# Fitting a nanobody to the strands and loops of a DUF4377 protein

A surface made of strands and loops poses two chemical problems at once. A partner must cover exposed hydrophobic side chains without crowding them, and it must supply hydrogen bonds to the backbone groups it shields from water. The site studied here, on a DUF4377 domain-containing protein from Gammaproteobacteria, presented both.

Target sequence: MKPLFLGATAALLLSACQSAPAPSRGETLYVNSQLVHCVGVGPMKCMQVRSDEQQPWTLFYQQIEGFQFEPGYRYQLTVSKEQLTNVPADAPSLRYQLIEVVSKVASK

Starting nanobody, 116 residues: EVQLVESGGGLVQPGRSLTLSCAASGFTIIGLVLGWYRQAPGKQRELVAAIHGDESVYADSVKGRFTISRDNAKNSIYLQMNSLRPEDTALYYCAAQRRTSPDAYWGQGTQVTVSS

Computed backbone of the complex, before any changes:
Amino acid sequence: MKPLFLGATAALLLSACQSAPAPSRGETLYVNSQLVHCVGVGPMKCMQVRSDEQQPWTLFYQQIEGFQFEPGYRYQLTVSKEQLTNVPADAPSLRYQLIEVVSKVASK
Amino acid sequence: EVQLVESGGGLVQPGRSLTLSCAASGFTIIGLVLGWYRQAPGKQRELVAAIHGDESVYADSVKGRFTISRDNAKNSIYLQMNSLRPEDTALYYCAAQRRTSPDAYWGQGTQVTVSS
């Protein structure tokens, strides 16, 4: 007597839901807790920013529309960038707009 | 291709002076924001001084003791550090960035140690 093989074709329903692309809704920008002295056209104060927590802070000369900076807090923001047209050669060519304050943490 | 190379670090006694140099290659420093940053062990990298054109600014902790300068002909950036203190001990990095972007070019750093 030969053994009967029950061919159960279990269709493995892969969770195809994980394949949906997440919409790109702006970029992460970290903002340090204090303004620093910087030089634009002349002496001024700048935010310090970084795109990743493992990167050094660098100077940020633009404003972020909709964002109210408070000294003493580190921020994680989601921002959008808009390429400006017809700007003067020395002017920033990007406009930053706040989408979301992801975190605001007291920091020295 | 693009490179910043710091030099001039070392071990010095408190109250002494050092000059750091940074040679840029693969790009011109003209028109950029040029800076010196430092990172002490266990601390975050902090801005020490920045220069753009003929204007310079300093962190409060170094104002009056340190002087940033540049030489466009040598494509080089300098930091004169006077009246050095133990709290100035750090790895010093030069950096160059455009005002239109937070992205920066970084050197590898030069160690300054102020200790008796």

All structures and binding outcomes described here were predicted by computation, and none was measured. Numbering runs sequentially along each chain, not by an antibody scheme. A script chose the mutations, all in the binder, and each variant was built on the running best and compared with it.

## Valine 33 to isoleucine, arginine 99 to asparagine

Val33, in the binding loop CDR1, rested on target Tyr61. Arg99 in CDR3 lay against target Gly40 and Tyr61, its backbone hydrogen-bonded to Gln62. Once both mutations were introduced, the nanobody became a far weaker predicted binder. No reliable complex emerged, so neither mutation could be singled out.

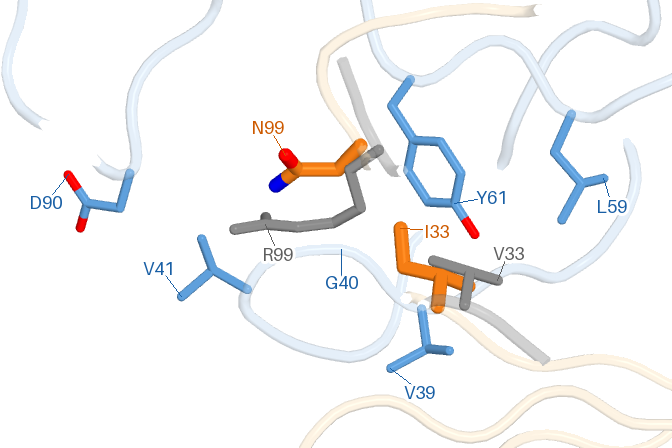
Arginine 99 to asparagine and valine 33 to isoleucine near target Gly40 and Tyr61, with old side chains gray, new ones orange and target residues blue. Each close-up shows one of several predicted models, with close polar atoms joined by dashes; the discussion ignores those that don't recur across predictions.

## Valine 57 to tyrosine, tyrosine 58 to leucine, glutamine 97 to leucine

In CDR2, Val57 nestled among target His37, Cys38, Val39 and Pro43, while binder Tyr58 grazed His37. Gln97 in CDR3 hydrogen-bonded to the target's Leu59 backbone. The predicted binding outlook was strongly negative. The binder's placement became uncertain, perhaps through crowding at position 57 or the loss of glutamine's amide.

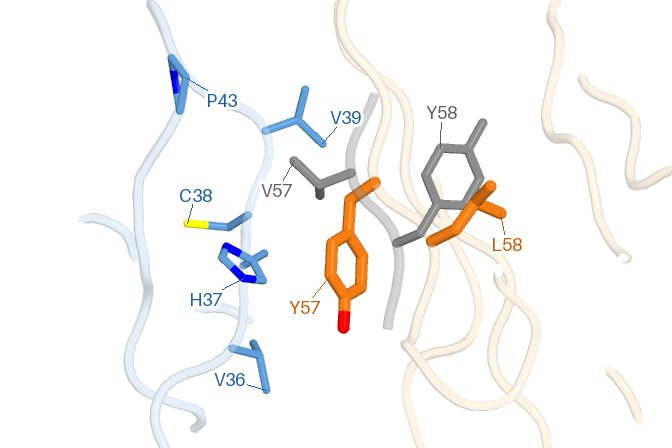
Valine 57 to tyrosine and tyrosine 58 to leucine beside target His37 and Pro43.

## Histidine 52 to phenylalanine, glutamine 97 to methionine, proline 102 to serine

His52 in CDR2 touched target Val39, and binder Gln97 held the target's Leu59 backbone. Pro102 in CDR3 met target Val49 and made a backbone hydrogen bond to Thr58. Incorporating these mutations was predicted to reduce affinity sharply. No dependable structure showed why, although methionine cannot reproduce an amide's hydrogen bonding.

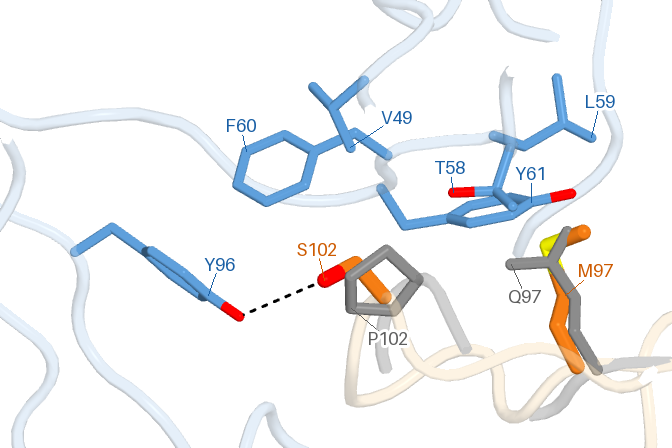
Proline 102 to serine and glutamine 97 to methionine near target Val49, Thr58 and Leu59.

## Valine 57 to isoleucine, arginine 99 to phenylalanine

Binder Val57 sat against the target's His37 to Pro43 segment, and binder Arg99 against target Gly40, Tyr61 and Gln62. With this pair introduced, modelled binding became far weaker. The complex could not be placed with confidence, suggesting that greater hydrophobicity was no substitute for fit.

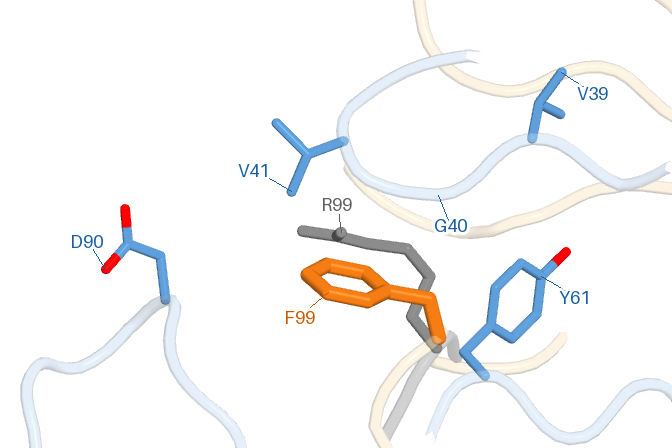
Arginine 99 to phenylalanine near target Gly40, Tyr61 and Asp90.

## Alanine 50 to leucine, histidine 52 to valine, glutamine 97 to threonine

Ala50 in CDR2 scarcely reached target Val39, on which binder His52 rested, and binder Gln97 bonded to target Leu59. The computed outlook for binding was much poorer. No convincing arrangement was found. Threonine may have been too short to reach the backbone, but its effect was not isolated.

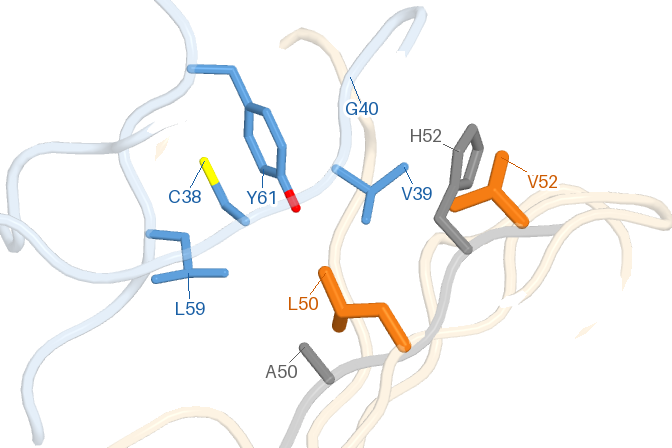
Alanine 50 to leucine and histidine 52 to valine around target Val39.

## Serine 56 to leucine

Ser56 in CDR2 made only glancing contact with target Val39. Incorporating leucine was expected to reduce affinity. The binding geometry became uncertain, a result that so marginal a contact did not explain.

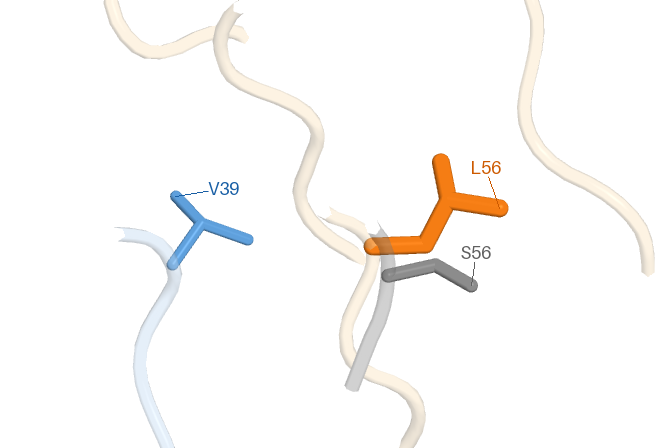
Serine 56 to leucine beside target Val39.

## Valine 33 to tyrosine, alanine 50 to phenylalanine, valine 57 to tryptophan

These small binder residues faced target Tyr61, Val39 and the His37 to Pro43 segment, respectively. Once the three aromatics were introduced, the design became a much weaker predicted binder. It had no credible docked position, plausibly because the rings needed more room than the interface offered.

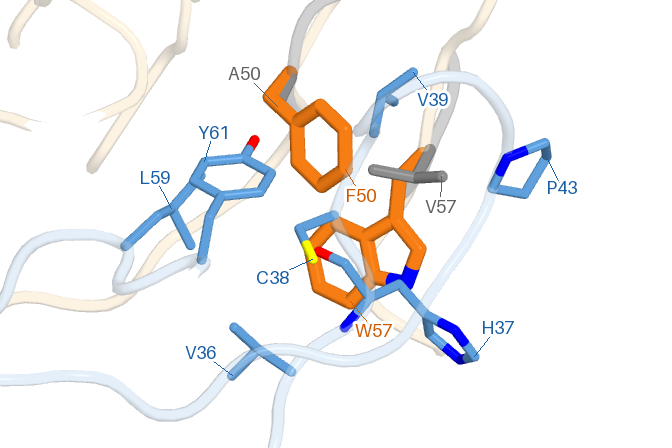
Valine 57 to tryptophan and alanine 50 to phenylalanine, laid onto the earlier design's pose, near target His37, Val39 and Leu59.

## Glutamate 55 to lysine

Glu55 in CDR2 leaned on target Val39. With lysine, the predicted binding outlook was positive, and this variant replaced the starting design as the running best. Lys55 hydrogen-bonded to the backbone of target Val41. The likely advantage was that lysine can donate a hydrogen bond to a carbonyl oxygen, which a carboxylate cannot.

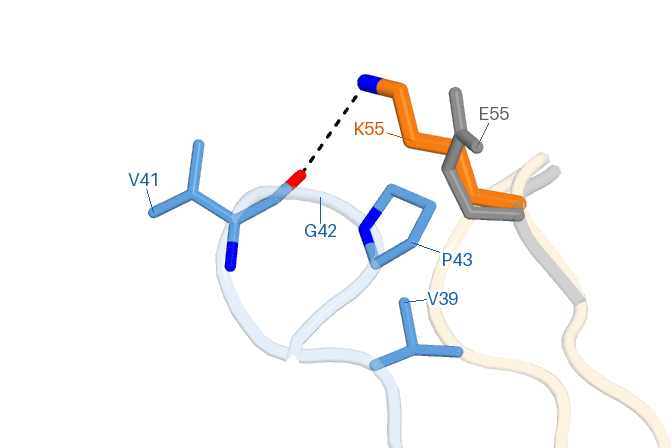
Glutamate 55 to lysine near target Val39 and Val41.

## Valine 57 to isoleucine

Binder Val57 touched target His37, Cys38, Val39 and Pro43. Incorporating isoleucine alone greatly reduced computed affinity. Ile57 kept the first three contacts but lost Pro43. A single added methylene apparently spoiled a close fit.

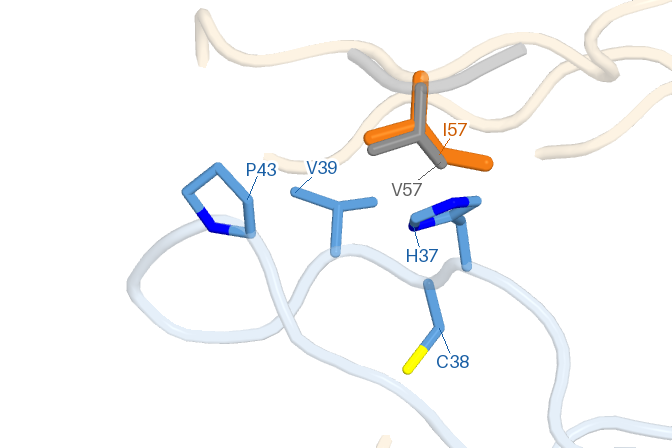
Valine 57 to isoleucine among target His37, Cys38, Val39 and Pro43.

## Valine 33 to leucine

Binder Val33 contacted only target Tyr61. Once leucine was introduced, predicted binding became weaker. Leu33 reached target Val39 and Leu59 as well, but binder His52 lost its hydrogen bond to target Gly40, binder Arg99 left that glycine, and binder Val57 left target Pro43. The longer side chain probably gained its contacts by displacing the target loop from its other partners.

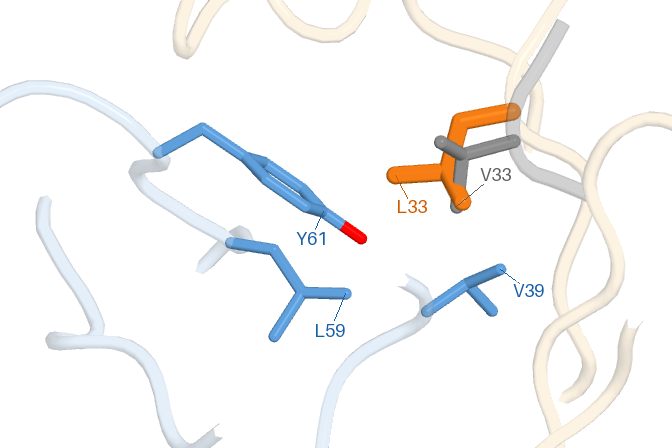
Valine 33 to leucine near target Val39, Leu59 and Tyr61.

## Alanine 50 to tyrosine

Binder Ala50 lay just within reach of target Val39. The modelled outlook for tyrosine was strongly negative, and no trustworthy complex resulted. Alanine's sparse contact apparently did not signal a cavity large enough for a ring.

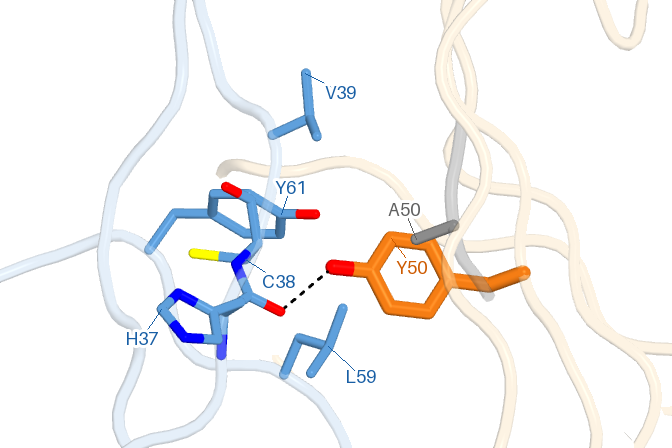
Alanine 50 to tyrosine near target Val39 and Leu59.

## Valine 33 to isoleucine, lysine 55 to arginine, proline 102 to glycine

Binder Val33 touched target Tyr61, and binder Lys55 bonded to target Val41. Pro102 in CDR3 met target Val49, Thr58 and Phe60. Incorporating all three mutations cut predicted affinity steeply and left the binder's orientation unresolved. Glycine may have loosened CDR3, although the other mutations could equally have contributed.

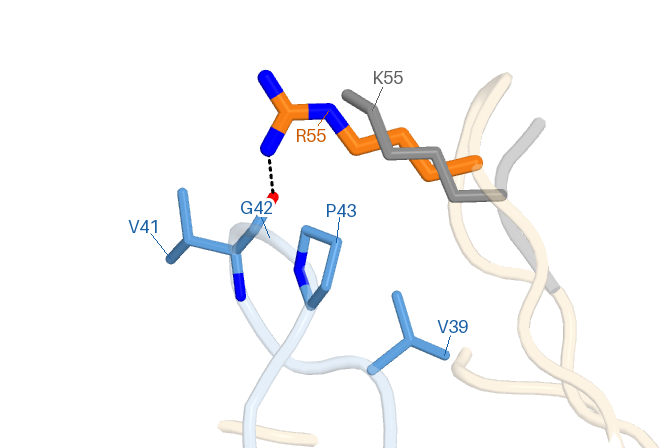
Lysine 55 to arginine near target Val41 and Gly42.

## Valine 33 to lysine, tyrosine 58 to asparagine, glutamine 97 to tyrosine

The original residues respectively covered target Tyr61, brushed His37 and bonded to the Leu59 backbone. Once they were replaced, expected binding became far weaker. No reliable model accounted for this, though a buried charge at position 33 or a ring at 97 could have been costly.

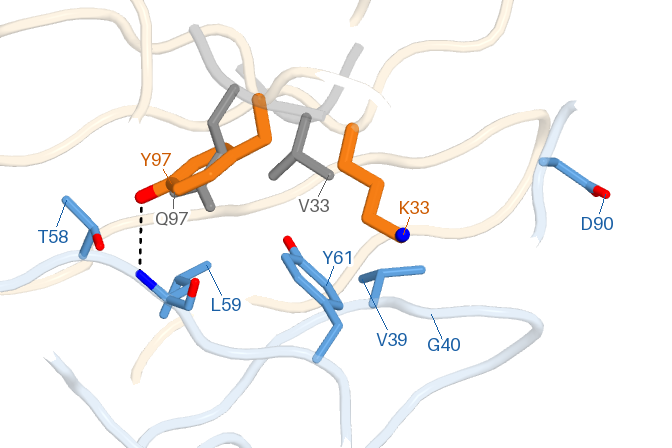
Glutamine 97 to tyrosine and valine 33 to lysine near target Leu59 and Tyr61.

## Arginine 99 to tyrosine, proline 102 to glutamate

Binder Arg99 engaged target Gly40, Tyr61 and Gln62, while binder Pro102 engaged target Val49, Thr58 and Phe60. The predicted binding outlook was much worse.

Tyr99 added contacts with target Val41 and Asp90, including a hydrogen bond to the latter's backbone. Binder Glu102 formed a salt bridge with target Lys81 and a hydrogen bond with Tyr96. However, the Gln62 bond and Val49 contact disappeared, as did the bond from binder Gln44 to target Trp57. These losses, with the cost of stripping water from a carboxylate, may have outweighed the gains.

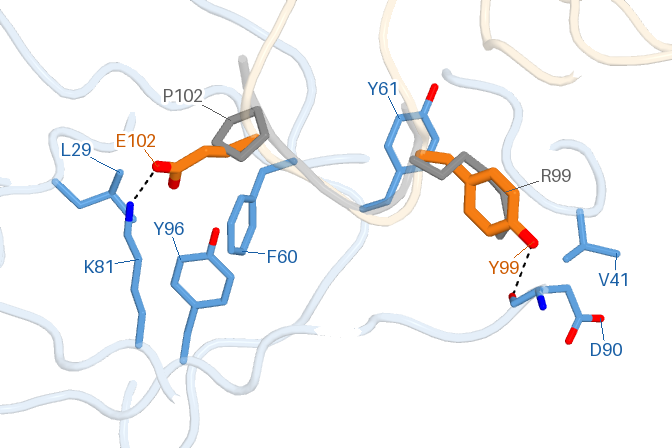
Proline 102 to glutamate and arginine 99 to tyrosine near target Lys81, Asp90 and Tyr96.

## Glutamine 97 to serine

Binder Gln97 hydrogen-bonded to the backbone of target Leu59. Incorporating serine was computed to reduce affinity severely, and no well-defined complex remained. Serine is polar but probably too short to span the gap, which suggested that both reach and hydrogen bonding mattered here.

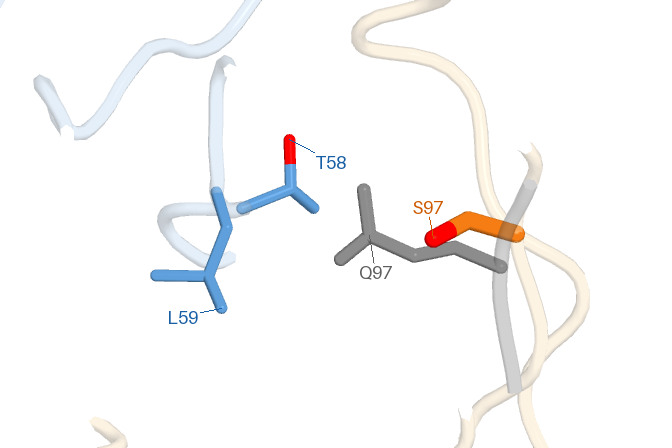
Glutamine 97 to serine beside target Thr58 and Leu59.

## Histidine 52 to arginine, threonine 100 to serine, alanine 104 to proline

Binder His52 rested on target Val39 and bonded to the Gly40 backbone. In CDR3, Thr100 touched target Pro92 and made a backbone bond to Gln62, while binder Ala104 skimmed target Thr58. Once these mutations were introduced, the nanobody became a tighter predicted binder and the new running best.

Arg52 and Ser100 preserved their predecessors' contacts, and Pro104 settled against target Thr58. Proline may have added packing and stiffened the loop, but the gain could be assigned only to the three together.

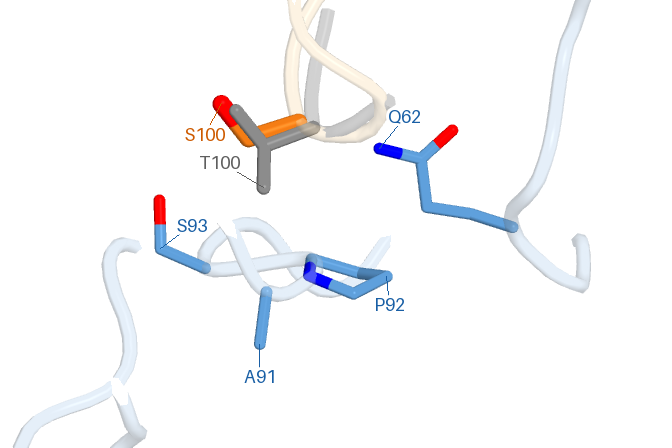
Threonine 100 to serine near target Gln62 and Pro92.

## Tyrosine 58 to asparagine, proline 102 to tyrosine

Binder Tyr58 hardly met target His37. Binder Pro102 lay on target Val49 and Phe60, its backbone bonded to Thr58. The computed binding outlook was positive, and both mutations were carried forward.

Tyr102 kept those interactions, extended to target Leu29 and Ser51, and hydrogen-bonded to Glu27. A ring tipped with a hydroxyl seemed suited to this hydrophobic patch with a polar rim. Binder Asn58 stayed peripheral, but nearby Asp60 gained a hydrogen bond to target His37, so either mutation may have helped.

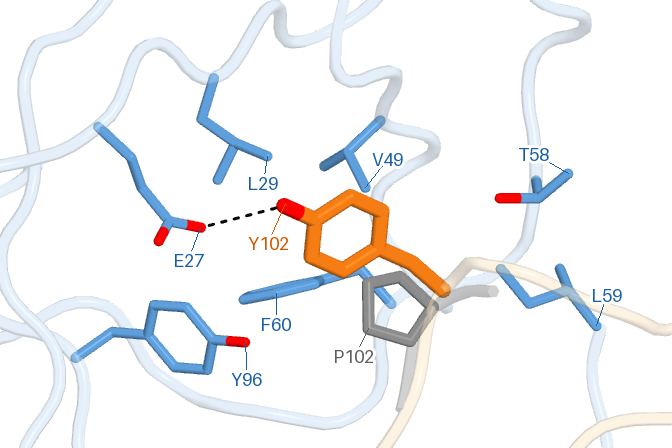
Proline 102 to tyrosine near target Glu27, Leu29, Val49 and Phe60.

## Arginine 99 to tryptophan

Binder Arg99 now lay on target Tyr61 and bonded to the Asp90 backbone, while its own backbone bonded to target Gln62. Incorporating tryptophan lowered predicted affinity. Trp99 touched target Gly40 and Tyr61 but made neither hydrogen bond, and its broad ring apparently did not repay that loss.

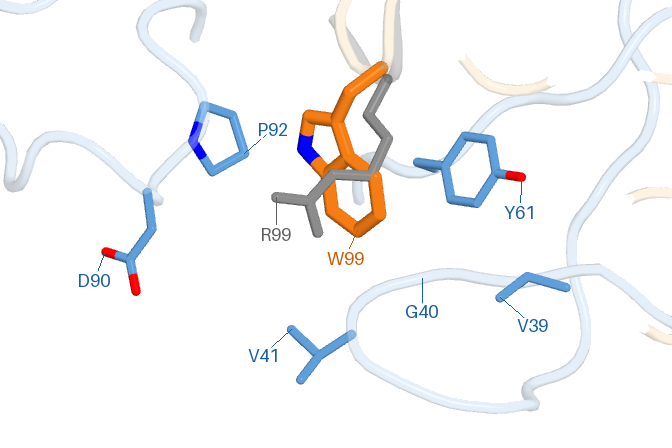
Arginine 99 to tryptophan near target Gly40, Tyr61 and Asp90.

## Valine 57 to phenylalanine

Binder Val57 still contacted target His37, Cys38, Val39 and Pro43. Once phenylalanine was introduced, modelled binding became far weaker. Phe57 retained only His37 and Cys38. Binder Gln44 exchanged its bonds to target Trp57 and Arg74 for one to Arg50, and binder Asp60 lost target His37. New contacts from binder Tyr37 and Lys55, to target Thr58 and Val39 respectively, did not compensate. Such widespread changes suggested that the ring had shifted the whole nanobody.

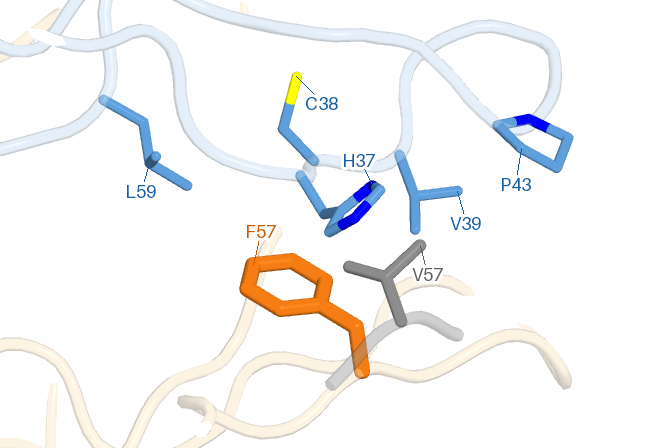
Valine 57 to phenylalanine near target His37, Cys38, Val39 and Pro43.

## What this target wanted from a binder

The best design overall: EVQLVESGGGLVQPGRSLTLSCAASGFTIIGLVLGWYRQAPGKQRELVAAIRGDKSVNADSVKGRFTISRDNAKNSIYLQMNSLRPEDTALYYCAAQRRSSYDPYWGQGTQVTVSS

It carried glutamate 55 to lysine, histidine 52 to arginine, threonine 100 to serine, alanine 104 to proline, tyrosine 58 to asparagine and proline 102 to tyrosine. Its interface was modelled with confidence, and its predicted binding was far better than the starting design's.

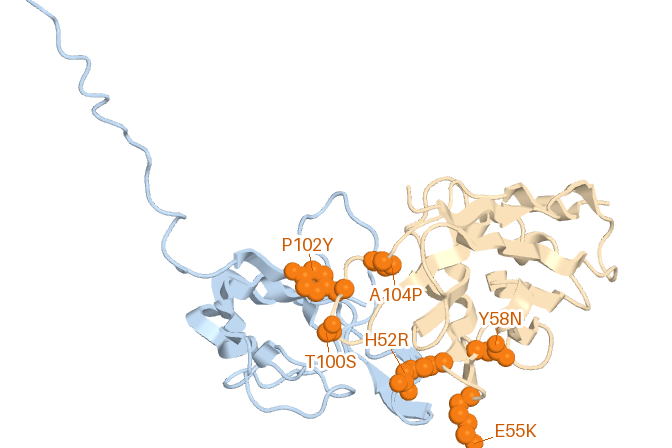
The whole final complex, with the target pale blue, the binder pale orange and side chains that differ from the start as orange spheres.

The predictions favored small side chains facing target Val39 and Tyr61: valine at binder positions 33 and 57, and alanine at 50. They also favored long polar side chains able to reach the target's backbone, with Gln97 bonding to target Leu59, Arg52 to target Gly40 and Arg99 to target Asp90. Lysine was preferred to glutamate at 55, although its bond to target Val41 was not among the final contacts.

Room for a ring appeared at binder position 102, where tyrosine, introduced alongside Asn58, covered hydrophobic strand residues and reached target Glu27. Binder Pro104 and the framework residues Arg45, Leu47 and Trp106 together covered target Pro56, Thr58 and Leu59, while framework Gln44 and Asp60 supplied hydrogen bonds.

The predictions argued against added bulk at binder positions 33, 50, 56 and 57, aromatics at 99, and every tested replacement of Gln97. They gave little reward to new contacts that came at the expense of established hydrogen bonds.